Mutating a Minibinder Against a YbaY Family Lipoprotein

The target was a YbaY family lipoprotein from Paracoccaceae.

Target sequence: MPRFMRTVTGAILTATLAACVYTAGGAASESLRGTATYLERIALPPNAVLEVKLVDVSRMDAPAVTISSYKAPISAVPAHWQMSYEARAIEANHSYALEARITSGSDLMFITTTHNPVFTGAPDKTDLTLQRAGN

Starting binder sequence: GEEEEDEDGRYVYRVEVFLKDKNGKPKKKLIEAEMRMKRPSKSLARKFIKQAKNMVDDEELKEYIEFRFYRVDDGEEIDIEDLED

The two are predicted to dock like this:
Amino acid sequence: MPRFMRTVTGAILTATLAACVYTAGGAASESLRGTATYLERIALPPNAVLEVKLVDVSRMDAPAVTISSYKAPISAVPAHWQMSYEARAIEANHSYALEARITSGSDLMFITTTHNPVFTGAPDKTDLTLQRAGN
Amino acid sequence: GEEEEDEDGRYVYRVEVFLKDKNGKPKKKLIEAEMRMKRPSKSLARKFIKQAKNMVDDEELKEYIEFRFYRVDDGEEIDIEDLED
């Protein structure tokens, strides 16, 4: 982190954009959008962070492979999230799912415990309900 | 390990987006992302910038958004202008 902070002053990575064009298909990148929530009436601490992961779960006897992860601070649920990914990173004949967690520092507060498939041809499971962590 | 490993020509890329104060120092982290992919596109970088702008309600503060995009294994920063669509 410190070395990237020191280089911040040198280069401003500003993009002029035609991003809305690629929603017409053939786009290099795509986004998944959804919500994350939990059902308990528990207020989030000020430092709460939502993490959403897109994972490749194609191999049943191997650990899931993280394709993309997104983290952002949140103050309340339902929290809206958006995860961008390269369209060509998604392979045919692979199975993908979303996982999410809410943390506060090192404390795991909430985590998904159900299967949330995406890219199956059926509607994507992008509205995520997290369960209170047992730790 | 897997940071240098290129299973199908893929690398891990990281995006960090934060808001600076008016003195140019980091104030607040808006987005952290890591992605495994062969080559990032300009459109991907633009999506993160647009997303960050939508997270900041104050129009004056939007000019203080800082964006970093780099390949994790060698720390090389990615210049968005060099990317292809």

None of these binders was made or tested; all structures and binding effects are predictions.

Modeling suggested that, upon E16P/R68W, the binder lost much of its affinity. Neither position, in the binder's first and third strands respectively, held a steady target contact before or after, yet the pose shifted. Proline lacks the backbone NH used in strand pairing and may have disturbed the fold, although tryptophan could also have been responsible.

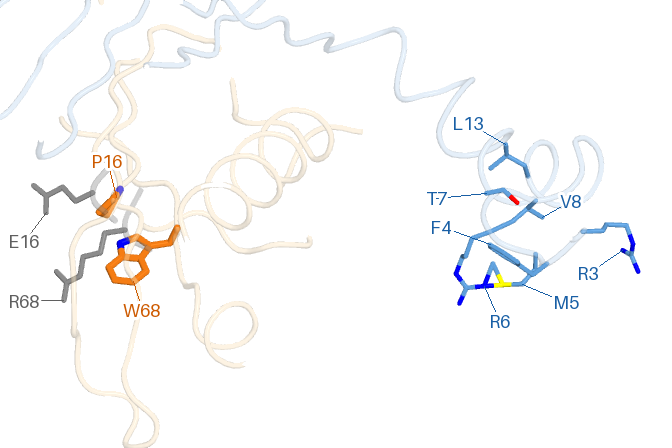
R68W and E16P with target residues R3 to V8 and L13, showing old side chains in gray, new ones in orange and the target in blue. Dashes in these pictures mark polar contacts in a single prediction; the text counts only contacts that most of the models share.

The F18I/M55Q mutant's predicted engagement with the target faded sharply. Binder position 18, in the first strand, made no steady contact, and helix position 55 only grazed target Y70 and A72 with either side chain. The pose moved, and binder Q51 stopped packing against target Q82. Altered packing within the binder was a possible cause.

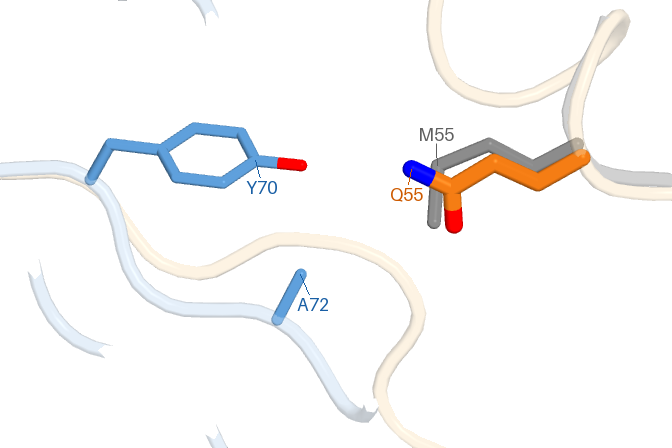
M55Q with target Y70 and A72.

With P26L/S43L, computed affinity held about level. Loop position 26 stayed clear of the target. In the binder's helix, S43 had packed against target Y22 and hydrogen-bonded to target S29, whereas leucine did neither in the shifted pose. Those contacts appeared dispensable, and the starting design remained the parent.

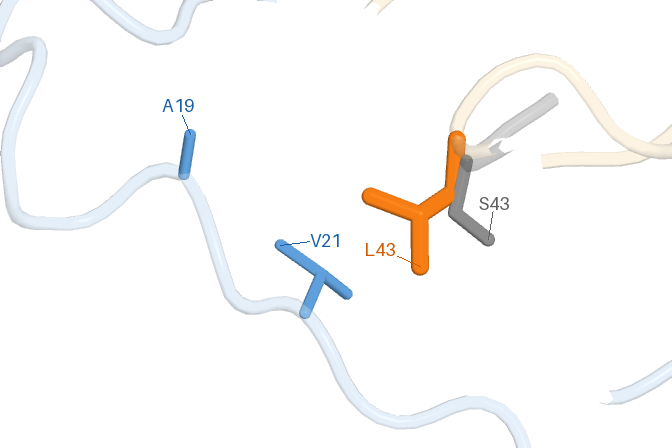
S43L with target A19 and V21.

For L44I/E81Q, the prediction was reduced binding. Helix residue L44 had lain against target S29, S84, Y85 and E86, with a backbone hydrogen bond to S29. Isoleucine kept only the packing on S29 as the pose shifted. Its branch near the backbone may have fitted this surface less well, though the loop mutation E81Q, which made no steady contact, could not be excluded.

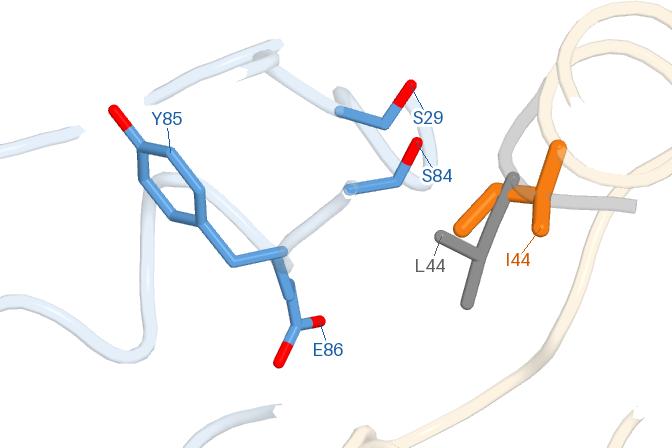
L44I with target S29, S84, Y85 and E86.

Modeling indicated that, upon L30F/R68V, affinity fell steeply. In the binder's second strand, L30 had only brushed target K71, A72 and P73, while phenylalanine packed against P73. However, the pose changed, binder I31 left target Y70, and binder Q51 lost its hydrogen bond to target Q82. Both mutants replacing binder R68 had fared badly without steady contact there, hinting at a structural role.

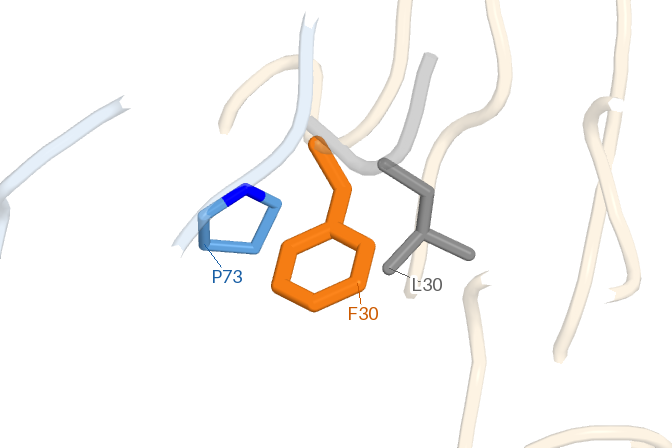
L30F with target P73.

The A33S/K38L mutant's engagement was predicted to intensify. In the second strand, A33 had scarcely reached target S69, but serine, with its added hydroxyl, hydrogen-bonded to that residue's backbone. In the following loop, K38 had made no steady contact, whereas leucine packed against target E86 and bonded to it through the backbone. The pose also shifted, with binder R10 gaining a hydrogen bond to the backbone of target R88. Either mutation could have helped, and this mutant became the parent.

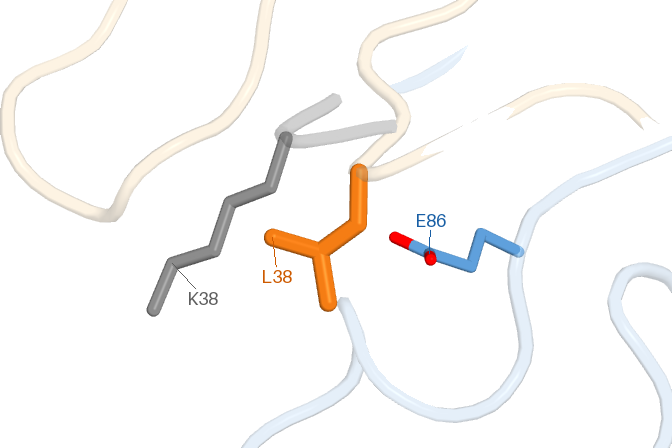
K38L with target E86.

After M37V/L38K, modeled affinity was little changed. Valine packed against target E86 at the end of the second strand, as methionine had, but the restored lysine lost leucine's contacts. Binder R10 left target E86, R88 and A89 for a salt bridge with E91, and binder S41 hydrogen-bonded to E86. These alternatives may have compensated, and the parent was kept.

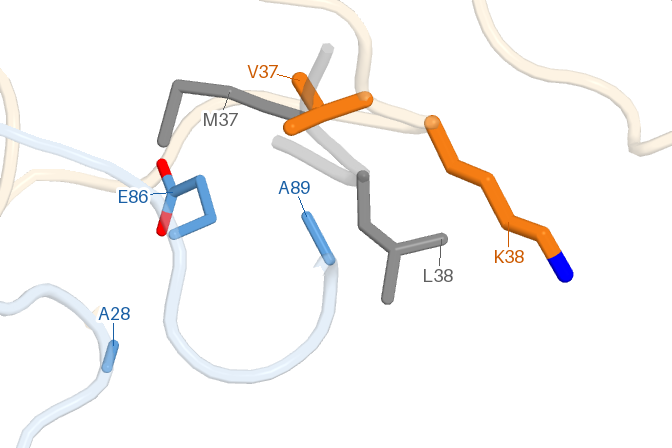
M37V and L38K with target A28, E86 and A89.

For M37L/R71N, the prediction was greatly reduced binding. Leucine preserved the packing on target E86, and binder position 71, in the third strand, had no steady contact in either form. The losses lay elsewhere: binder M35 left target S84, and binder K47 traded its hydrogen bonds with target S29 for simple packing.

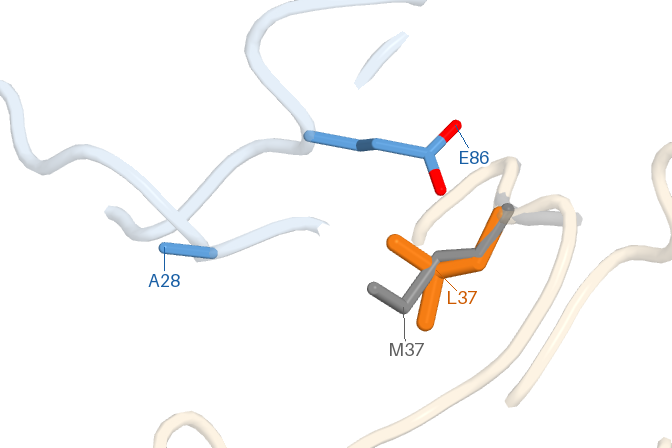
M37L with target A28 and E86.

Modeling suggested that, upon R10F/R71N, the binder lost considerable affinity. Loop residue R10 had formed a salt bridge with target E86, bonded to the backbone of R88 and packed against A89. Phenylalanine offered only packing, on R88 and A89. The pose shifted, and binder E34 switched its backbone bond from target S69 to S68. Because R71N appeared in both this mutant and the previous one, it was a plausible shared cause.

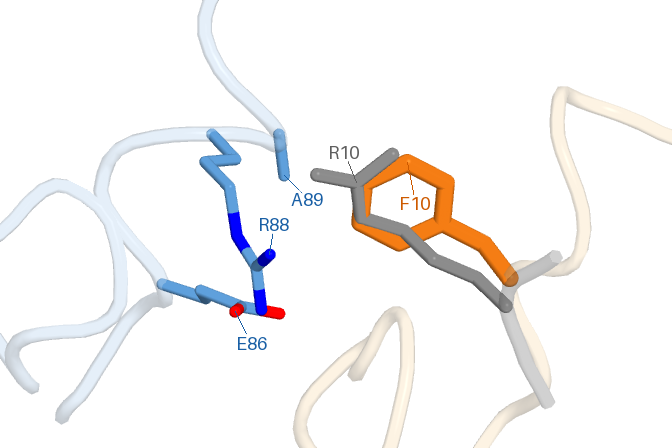
R10F with target E86, R88 and A89.

The I31V/L38F mutant's computed engagement weakened greatly. Valine still packed against target Y70 from the second strand, but phenylalanine hardly reached target E86 and lacked leucine's backbone bond. Binder K47 again lost its hydrogen bonds to target S29. The ring may have fitted the loop poorly, or the shorter valine may have supported the strand less well.

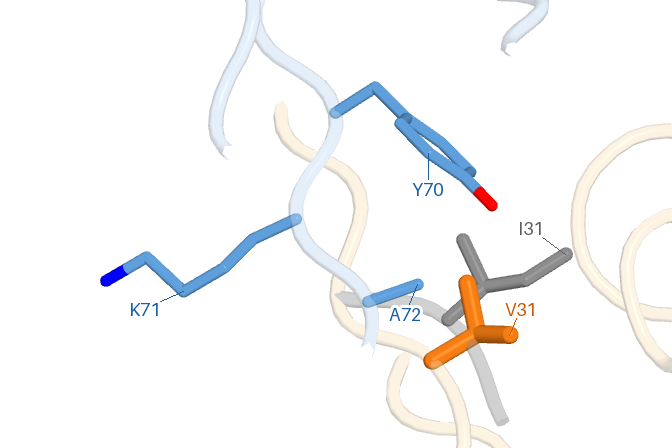
I31V with target Y70, K71 and A72.

As a result of E32H/E34V, predicted affinity dropped sharply. In the parent, these second-strand glutamates paired backbone to backbone with target K71 and S69, respectively. The mutant could not be placed reliably on the target. Histidine and valine can make the same backbone bonds, so the side chains probably mattered too, perhaps through negative charge near target K71.

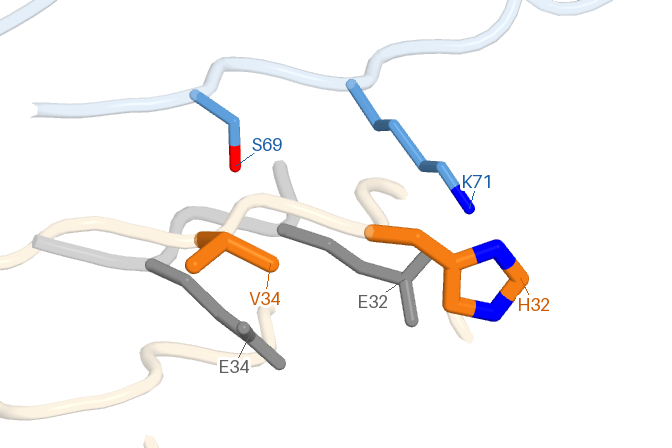
E32H and E34V, overlaid on the parent's pose, with target S69 and K71.

For F67L/E84D, the prediction was enhanced binding. Neither binder position 67, in the third strand, nor loop position 84 held a steady target contact before or after, and binder L38 even stopped packing against target E86. The contacts did not explain the gain. This mutant became the parent.

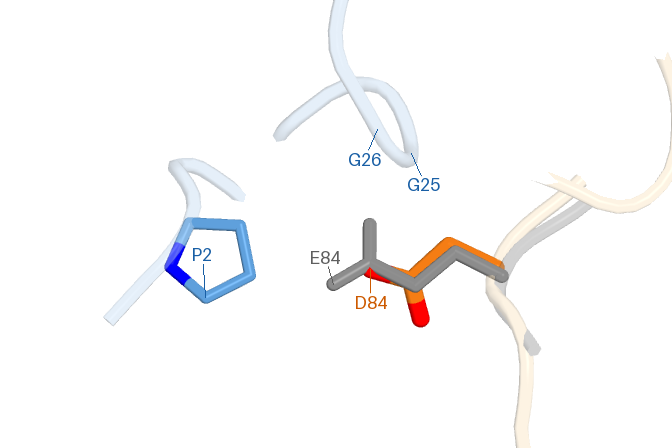
E84D with target P2, G25 and G26.

Modeling indicated that, upon R14E/Q51A, much of the affinity was lost. Helix residue Q51 had packed against target Q82 and hydrogen-bonded to its backbone; alanine, short and lacking an amide side chain, did neither. The pose moved, and binder R10 lost its bond to target R88. Losing the glutamine was a reasonable explanation, but the charge reversal in the first strand, though without steady target contact, may have contributed.

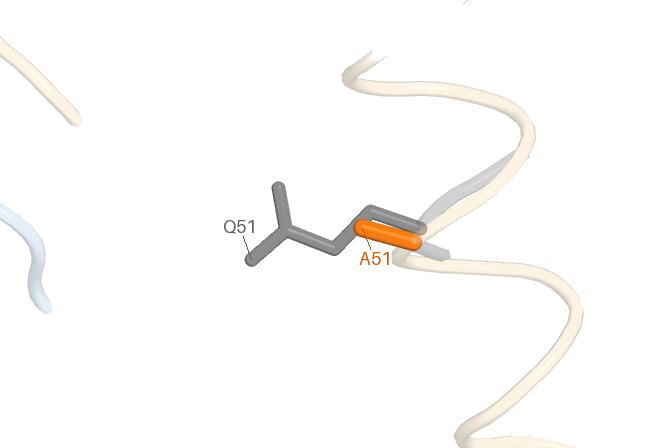
Q51A, with no target residue close enough to be drawn.

The E32A/M35N mutant's predicted engagement fell away steeply, and its position on the target became uncertain. In the parent's second strand, E32 paired with target K71, and M35 packed against target S68 and S84. Asparagine is shorter and more polar than methionine and less suited to strands. Both mutants replacing E32 had also lacked a dependable pose, although neither isolated its role.

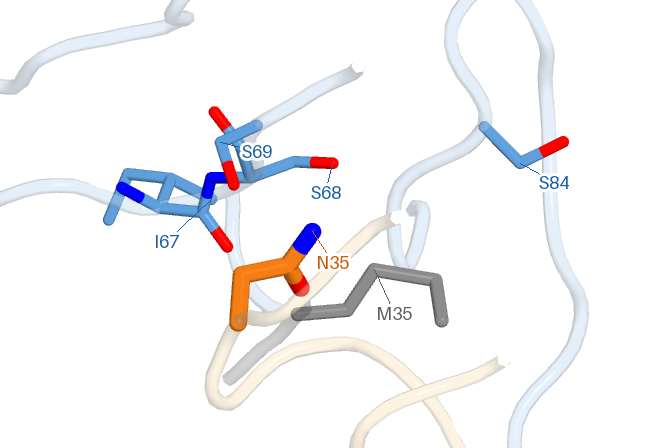
M35N, overlaid on the parent's pose, with target I67, S68, S69 and S84.

With E5K/V15I, computed affinity held roughly steady. Neither the loop position nor the first-strand position made lasting target contact before or after. Binder R36 gained a hydrogen bond to the backbone of target T66 without evident benefit, and the parent stayed.

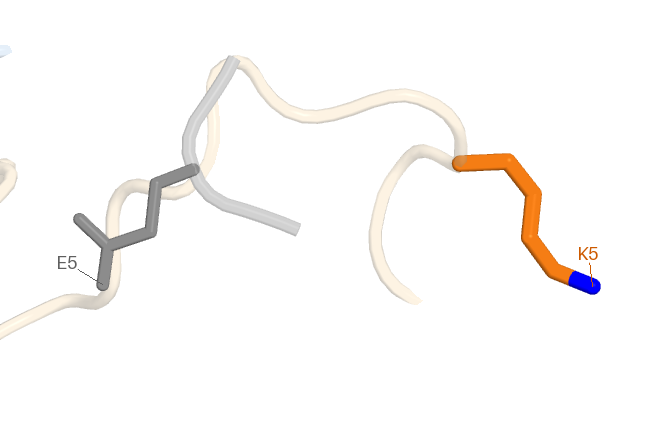
E5K, with no target residue close enough to be drawn.

For R10F/M37L, the prediction was essentially unchanged binding. Phenylalanine replaced arginine's polar bonds with packing against target E86, R88 and A89. L37 only skimmed E86, where methionine had packed, while binder L38 gained contact with target R88. Packing apparently could substitute for the salt bridge. Each mutation had earlier fared badly alongside R71N, which strengthened the case against R71N, although the parent had since changed.

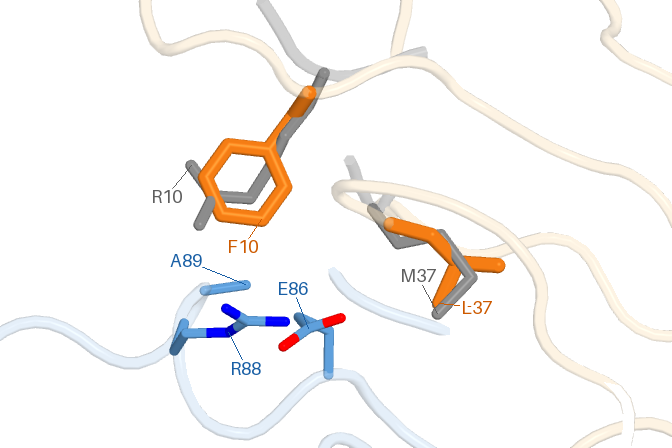
R10F and M37L with target E86, R88 and A89.

The best design overall carried A33S/K38L/F67L/E84D. It was predicted to bind better than the starting design, with a confidently modeled interface.

Final binder sequence: GEEEEDEDGRYVYRVEVFLKDKNGKPKKKLIESEMRMLRPSKSLARKFIKQAKNMVDDEELKEYIELRFYRVDDGEEIDIEDLDD

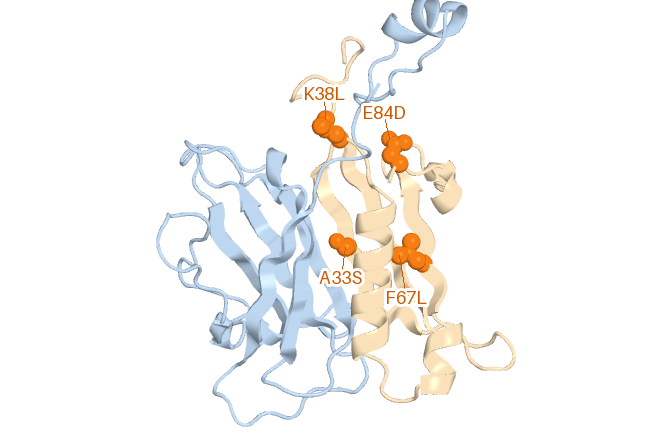
The final complex, with the target in pale blue, the binder in pale orange and side chains that differ from the start as orange spheres.

Against this target, the predictions favored a binder strand paired along target I67 to K71 through the backbones of binder R36, E34 and E32. The preferred strand had glutamates at 32 and 34, a small hydroxyl-bearing residue at 33, and hydrophobic I31 and M35 against target Y70 and the S68/S84 surface. From the binder's helix, long polar K47 and Q51 reached target S29 and Q82, and leucine seemed preferable to isoleucine at 44.

The target patch around E86, R88 and A89 appeared more permissive, accepting arginine or phenylalanine at binder position 10, methionine, valine or leucine at 37, and leucine or lysine at 38 in suitable combinations. The predictions argued against shortening M35 or Q51, replacing the strand glutamates, combining I31V with L38F, putting proline in the first strand, or disturbing binder F18, R68 and R71. Since mutations always came in pairs, each single-position preference remained an inference.